Biochemist: The target is an archaeal rubrerythrin diiron-binding domain-containing protein, with this sequence: MVEIRTSDELLTFLQKALEIEASFESMSQWESYINIKKDEFRDVVSELISESEKHKAMVEELISKVKVNHQWQMPSIRPREFDFKNKTEFEIMMELSKYEKLAYDIYKNIYDALKKSDLTNLVREGDSGLFFSTLELLINDESDHQSKIARYVGKVERIR

The starting minibinder is: MTRAEKIYEAYKAANAGNPKLVRFIELLYEFFLDYVKDRGGDASDDDLDELRWMFDSAVESYNQ

Predicted structure:
Amino acid sequence: MVEIRTSDELLTFLQKALEIEASFESMSQWESYINIKKDEFRDVVSELISESEKHKAMVEELISKVKVNHQWQMPSIRPREFDFKNKTEFEIMMELSKYEKLAYDIYKNIYDALKKSDLTNLVREGDSGLFFSTLELLINDESDHQSKIARYVGKVERIR
Amino acid sequence: MTRAEKIYEAYKAANAGNPKLVRFIELLYEFFLDYVKDRGGDASDDDLDELRWMFDSAVESYNQ
Repeated sequence: MVEIRTSDELLTFLQKALEIEASFESMSQWESYINIKKDEFRDVVSELISESEKHKAMVEELISKVKVNHQWQMPSIRPREFDFKNKTEFEIMMELSKYEKLAYDIYKNIYDALKKSDLTNLVREGDSGLFFSTLELLINDESDHQSKIARYVGKVERIR
Repeated sequence: MTRAEKIYEAYKAANAGNPKLVRFIELLYEFFLDYVKDRGGDASDDDLDELRWMFDSAVESYNQ
């Protein structure tokens, strides 16, 4: 289990969350899905991308509430670049599922670590309740996304 | 030594002159071990690619 002891360590994981959410945004190009005509597939992908834009804003809000004792600048993020050209819908959904699980695990690790931590040194006074409630929303959303992908993949595997 | 451990030690050694980056690499590795724990702790080739991505991202962020 990850231990978070300093605001720099907390910011490290929040930055990683931003990279994952930004990676979903980089998947936004309709061209990567040209060979797949199913409306349900496109709706699932579109929803995941739209939710990722919302989550990015939520993580940015969390970052703004971290207690920083020095001039910290967010390092550049490096979103994952994907090439879904010539990928089947199953292969695309498995890739999306991997990143939803990564996001879930990051938010869950932050949440569990902070429940064990003295937040007075990590989060600005008065913001800890919002910090936990925002993480809970992120965790629940990522769990819902994993379930949505799993249901879609189950349909695809039954056709095979 | 597992394949994940070999990757981790290589990244730490390559960046040993930057203690903040080494600490970031250590934290990301602790997260990675938790990430693969539900699948018995063995990292697939895809999991190792994710580990390298996480470490490369950290290195690039600190080198800007």

Structural biologist: All structures and binding effects here are computed predictions, and none should be taken as an experimental measurement.

Biochemist: The first variant has L27M and F31W, in binder helix 2. L27 packs against target E9 and F13, and F31 against target F13, L102, D105, I106 and N109. What happens?

Structural biologist: The pair is predicted to be deleterious. M27 keeps leucine's partners and adds target V2, but W31 loses F13 and N109. The larger ring may fit this mostly hydrophobic patch poorly, though either edit could be responsible. The start remains the working design.

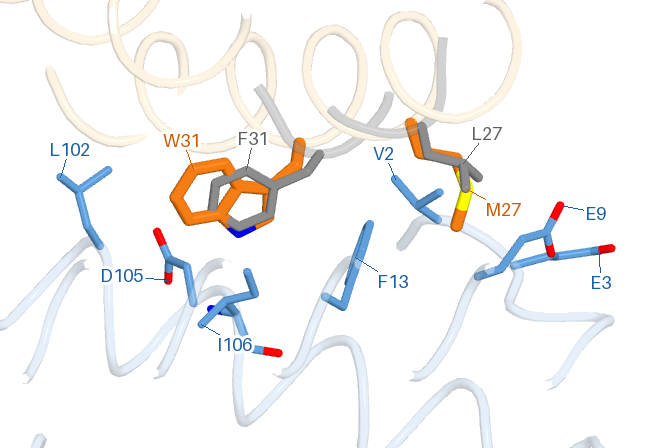
F31W and L27M near target V2, E9, F13, L102 and I106, with old side chains gray, new ones orange and target residues blue. Each close-up shows one of several predicted models, with close polar atoms joined by dashes; the text counts only contacts that most of the models share.

Biochemist: What about F31L with D46Q? Binder D46, in helix 3, only grazes target K98.

Structural biologist: Together they are predicted to be deleterious. Q46 hydrogen-bonds to target K98 and meets E95, while L31 and binder D34 both lose target N109. Leucine may fill the patch less fully than phenylalanine, but its effect isn't isolated.

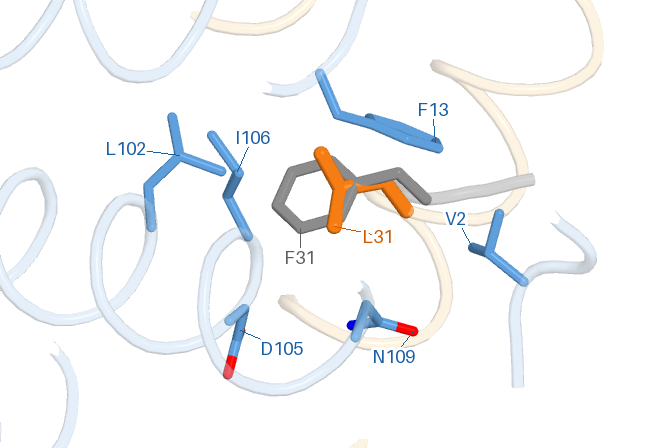
F31L beside target F13, L102, D105, I106 and N109.

Biochemist: Suppose L27Y comes with Q64L, at the binder's tip, where glutamine rests on target P75?

Structural biologist: That is predicted to be strongly deleterious. No reliable bound arrangement emerges, so there are no contacts to explain it.

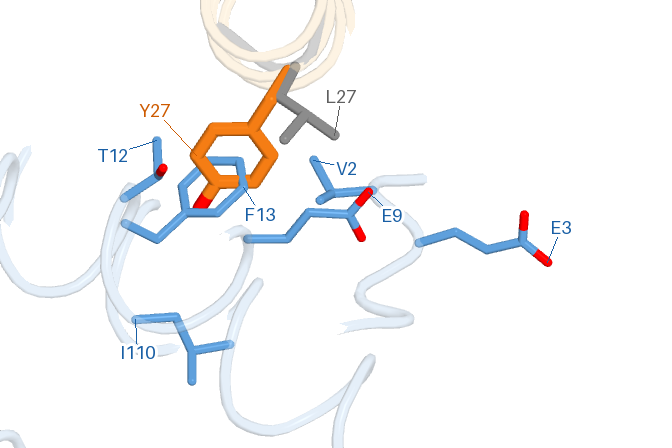
L27Y laid onto the earlier design's pose, near target V2, E9, T12 and F13.

Biochemist: And Y35F alone? This helix 2 tyrosine lies against target K101, L102 and D105, with a backbone hydrogen bond to K101.

Structural biologist: It is predicted to be neutral, so it isn't kept. F35 retains that bond and trades D105 for target K98. The hydroxyl seems dispensable.

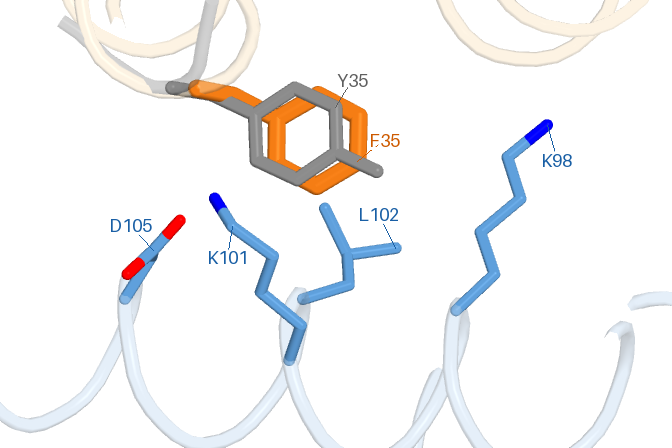
Y35F among target K98, K101, L102 and D105.

Biochemist: Next are L27I and E50Q. Binder E50, in helix 3, forms salt bridges with target R80 and K98, hydrogen-bonds to Y99 and touches L102.

Structural biologist: The variant is predicted to be deleterious. I27 keeps leucine's partners, whereas Q50 only brushes target R80, Y99 and L102. Losing a negative charge between basic residues is a plausible cause, though isoleucine may contribute.

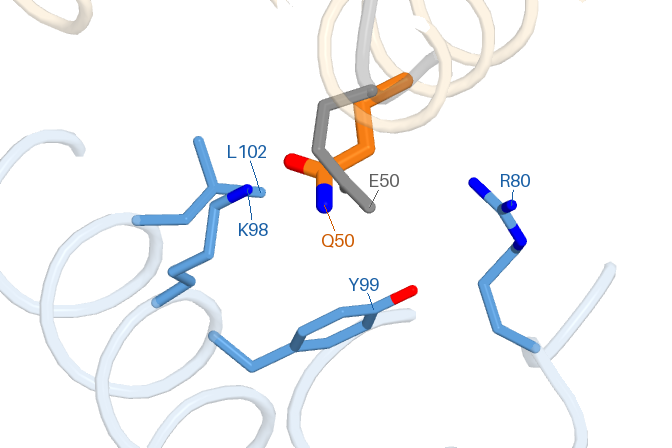
E50Q near target R80, K98, Y99 and L102.

Biochemist: Now Y35F joins F24A and S61A. Binder F24, in helix 2, leans on target T12. Binder S61, in helix 3, touches target P75 and hydrogen-bonds to Q15 and the S76 backbone.

Structural biologist: These are predicted to be strongly beneficial, and all three enter the working design. A24 hardly reaches T12, A61 keeps only P75, and F35 packs much as in the earlier variant. Elsewhere, binder R23 packs against target E9 and binder Y62 hydrogen-bonds to target T12. Since Y35F alone is neutral, the alanines probably matter, perhaps by favoring helix or letting the binder settle differently, but neither can be singled out.

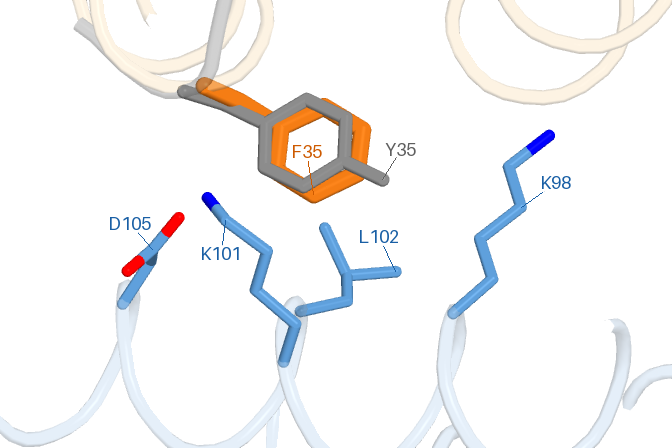
Y35F against target K98, K101, L102 and D105.

Biochemist: What of K6E, in helix 1, with R39Y, in helix 2? Neither old residue has a steady contact in this design.

Structural biologist: The combination is predicted to be beneficial, and both are carried forward. E6 stays clear of the target, while Y39 packs against target K101. That packing may help, as may making the binder more negative opposite a lysine-rich patch.

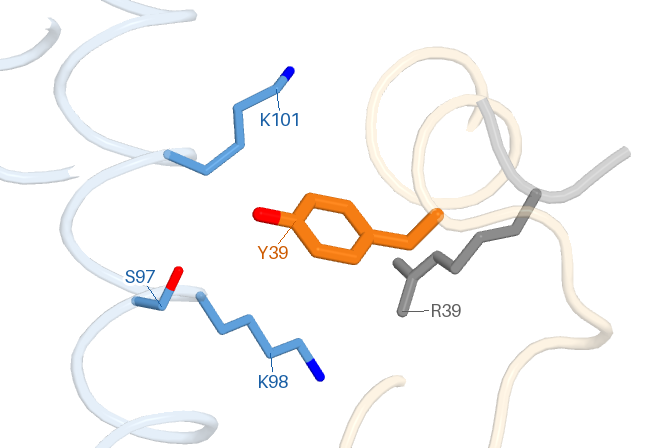
R39Y near target S97, K98 and K101.

Biochemist: Then R23A, D34P and E50R? In helix 2, binder R23 pairs with target E9, and D34 skims target M1 and V2. Binder E50 engages target R80 and Y99.

Structural biologist: This set is predicted to be strongly deleterious. A23 and P34 have no steady contacts, and R50 pairs with target E95 but sits near the like charge of K98. The lost salt bridges, the repulsion and a proline within a helix could each contribute.

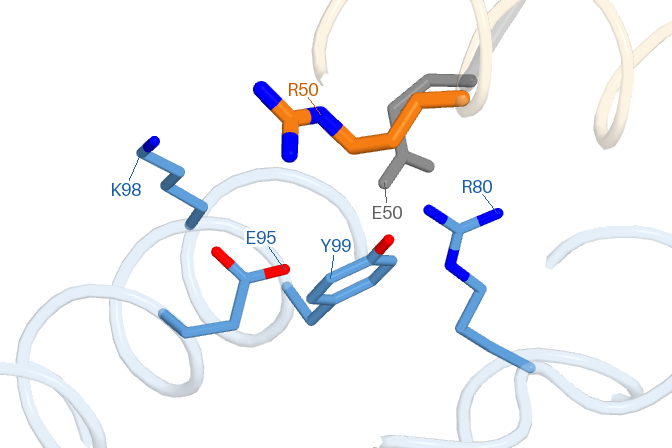
E50R among target R80, E95, K98 and Y99.

Biochemist: How does E30Q fare? That helix 2 glutamate touches target V2.

Structural biologist: Removing the charge is predicted to be neutral, and the working design stands. Q30 only grazes V2, suggesting that this contact matters little.

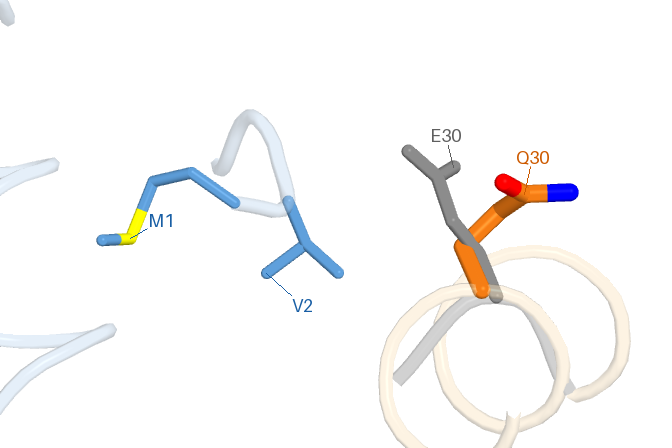
E30Q beside target M1 and V2.

Biochemist: Take L27K with E60Y. Binder L27 now touches target V2, E9 and F13. Binder E60, in helix 3, lies along target S76 and forms a salt bridge with R78.

Structural biologist: The net effect is predicted to be neutral, so neither stays. K27 keeps leucine's partners and hydrogen-bonds to the target E3 backbone, while Y60 swaps the salt bridge for packing along target S76, I77 and R78. Lysine's flexible hydrocarbon stem may stand in for leucine, though opposing effects could be cancelling.

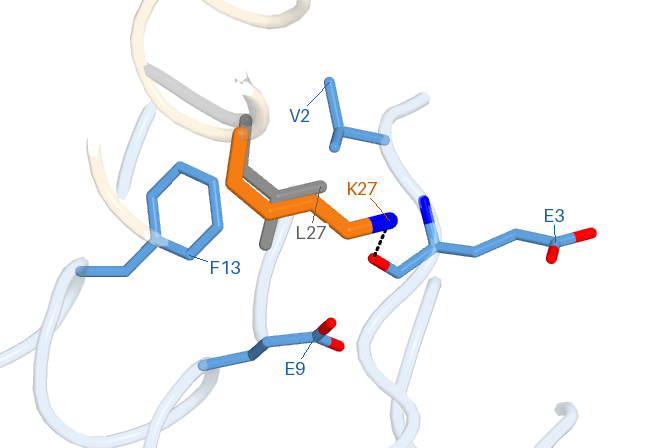
L27K near target V2, E3, E9 and F13.

Biochemist: And Y39D with D56T? Binder Y39 rests on target K101, and binder D56, in helix 3, on target R78.

Structural biologist: They too are predicted to be neutral and aren't adopted. T56 still touches R78, but D39 has no steady partner. So the ring at 39 looks optional, and the earlier gain may owe more to removing positive charge.

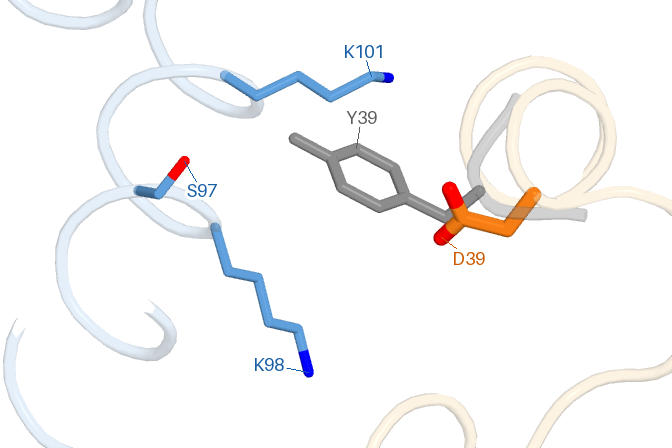
Y39D near target S97, K98 and K101.

Biochemist: What does L27Y do by itself, replacing the leucine against target V2, E9 and F13?

Structural biologist: Alone, it is predicted to be strongly deleterious. Y27 hydrogen-bonds to E9 but loses F13, and binder R23 loses its salt bridge to E9. The rigid ring probably cannot fit where leucine or lysine can, which could also account for the result with Q64L.

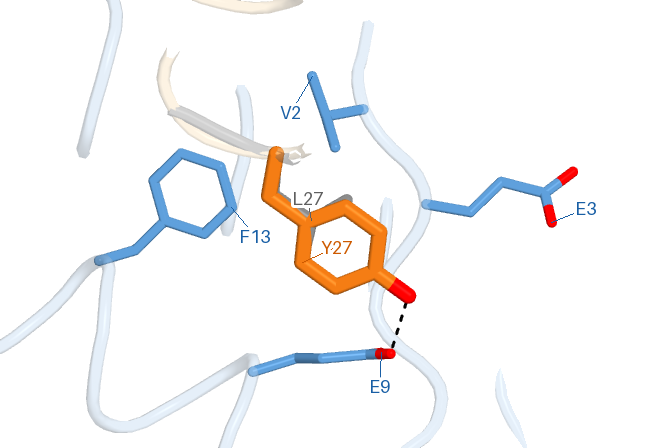
L27Y among target V2, E3, E9 and F13.

Biochemist: Consider F35E with Y62A. Binder F35 packs against target K98, K101 and L102, and binder Y62, in helix 3, hydrogen-bonds to target T12.

Structural biologist: This is predicted to be neutral, leaving the working design unchanged. A62 loses its contact. E35 keeps L102 and forms a salt bridge with K101, despite the like charge of target D105 nearby. The ion pair may compensate for the missing ring.

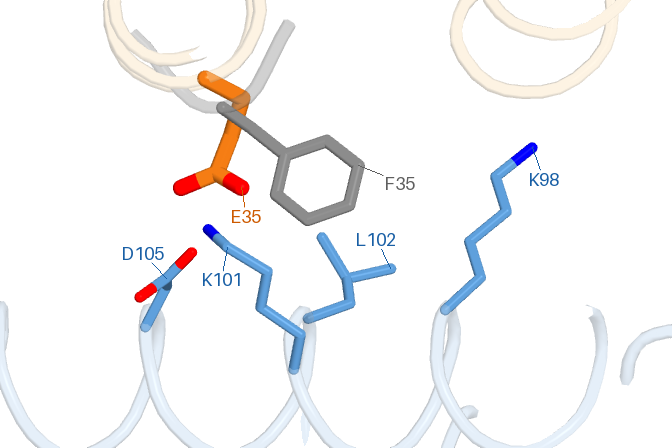
F35E beside target K98, K101, L102 and D105.

Biochemist: What if it's F35S, together with A61H? Binder A61 currently touches target Q15.

Structural biologist: That pairing is predicted to be deleterious. S35 has a backbone hydrogen bond to target K101 and touches D105, but loses L102. H61 keeps Q15 and adds target P75. Tyrosine, phenylalanine and glutamate all reach L102, so serine may be too short, although histidine's bulk could also be the cause.

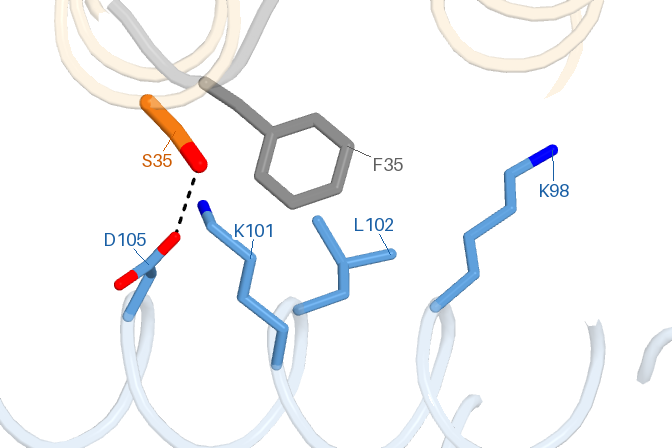
F35S near target K98, K101, L102 and D105.

Biochemist: Now K20E, in binder helix 2, where the lysine forms a salt bridge with target D8.

Structural biologist: The reversal is predicted to be beneficial, and it joins the working design. E20 sits near the like charge of D8, so its own contacts don't explain the gain. Nearby, binder R23 gains target R5 and a hydrogen bond to the E3 backbone, and binder L28 reaches target F13. A small shift of the helix may be worth more than the salt bridge.

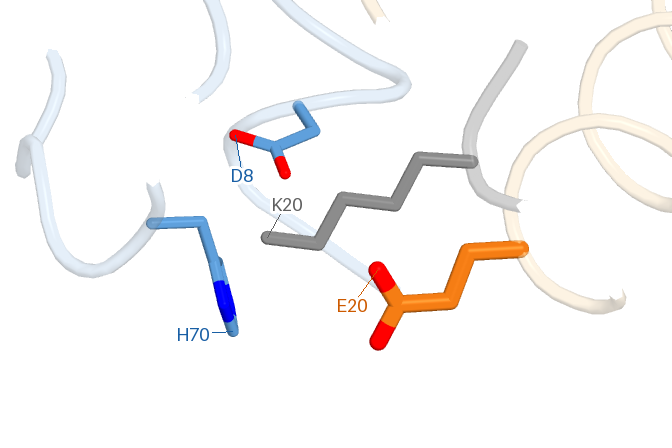
K20E with target D8 and H70.

Biochemist: How about Y11A, A24R and F31I? Binder Y11, in helix 1, and A24 have no steady target contacts, while F31 sits against target F13, L102, D105 and I106.

Structural biologist: The trio is predicted to be strongly deleterious. A11 stays off the target, and R24 reaches target T12. I31 keeps F13 but exchanges its other partners for target V2 and N109. Leaving that hydrophobic patch may be costly, though restoring bulk at 24 or disturbing the binder's fold at 11 could matter too.

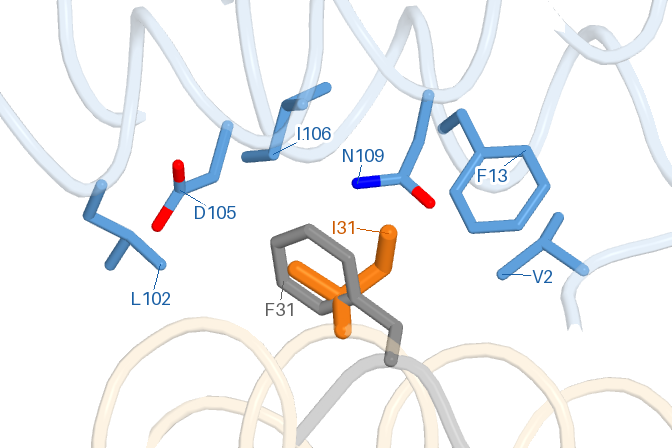
F31I near target V2, F13, L102, I106 and N109.

Biochemist: And D34E? The binder's aspartate now hydrogen-bonds to the backbone of target M1.

Structural biologist: Lengthening it is predicted to be neutral, so D34 stays. E34 keeps the bond and adds packing on M1, and either acid seems to serve at the target's chain end.

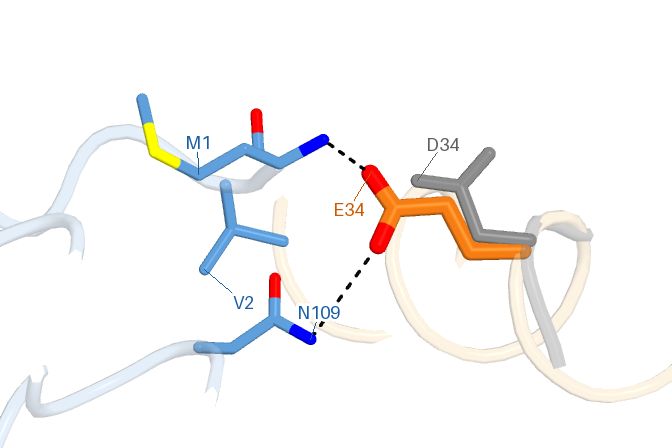
D34E near target M1, V2 and N109.

Biochemist: What about E50L? Here binder E50 has salt bridges to target K16 and R80, hydrogen-bonds to Y99, touches L102 and lies near E19.

Structural biologist: The swap is predicted to be deleterious. L50 packs against Y99 and L102 but cannot make the polar bonds. This single edit suggests that the site prefers a carboxylate, consistent with the glutamine and arginine variants.

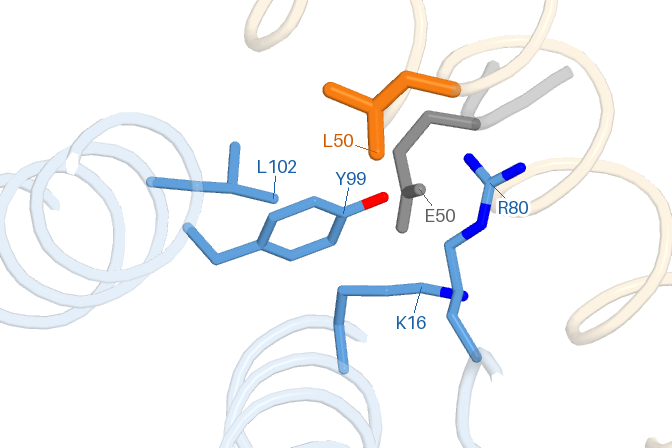
E50L among target K16, R80, Y99 and L102.

Biochemist: Then D46K, M54Y and Q64S? Binder D46 has no steady partner, M54 in helix 3 packs against target K16, and Q64 touches target Q73.

Structural biologist: Collectively they are predicted to be deleterious. K46 pairs with target E95, and Y54 and S64 keep the old partners, but binder E50 loses target K16 and L102. The tyrosine or the added positive charge may disturb E50, though no edit is isolated.

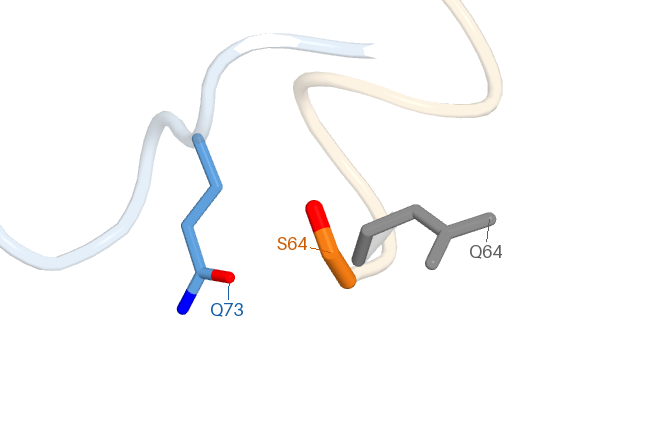
Q64S beside target Q73.

Biochemist: Which design comes out best overall?

Structural biologist: The one carrying K6E, K20E, F24A, Y35F, R39Y and S61A. It has a confidently modelled interface and is predicted to bind far better than the start. Its sequence is: MTRAEEIYEAYKAANAGNPELVRAIELLYEFFLDFVKDYGGDASDDDLDELRWMFDSAVEAYNQ

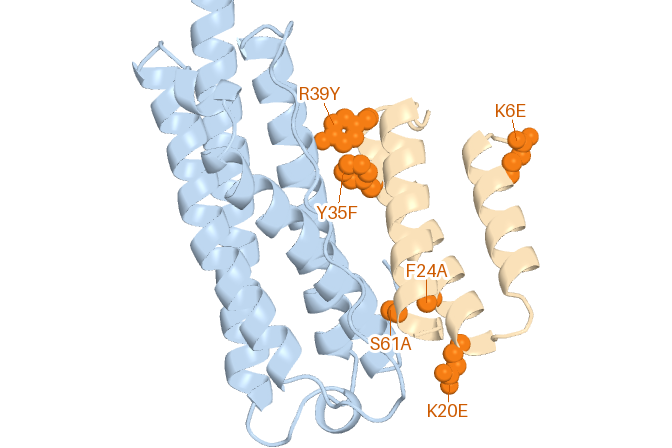
The whole final complex, with the target pale blue, the binder pale orange and side chains that differ from the start as orange spheres.

Biochemist: So what does this target want from a binder?

Structural biologist: The predictions favor a helix that covers target F13, L102 and I106, with leucine at binder position 27 and phenylalanine at 31. Every variant replacing F31 fares worse, though always alongside other edits. Position 35 seems to need enough reach for target L102, from either a ring or a glutamate.

Around that core, they favor glutamate at binder 50, facing target K16, R80 and Y99, and glutamate over lysine at 20. Binder R23 pairs with target E9 in the best design. Alanines at binder 24 and 61 belong to the largest gain, while 30, 34 and 39 tolerate some change.

The predictions argue against tyrosine at 27 and removing the acid at 50. Less certainly, they disfavor bulk at 24 or 61, serine at 35 and proline within helix 2.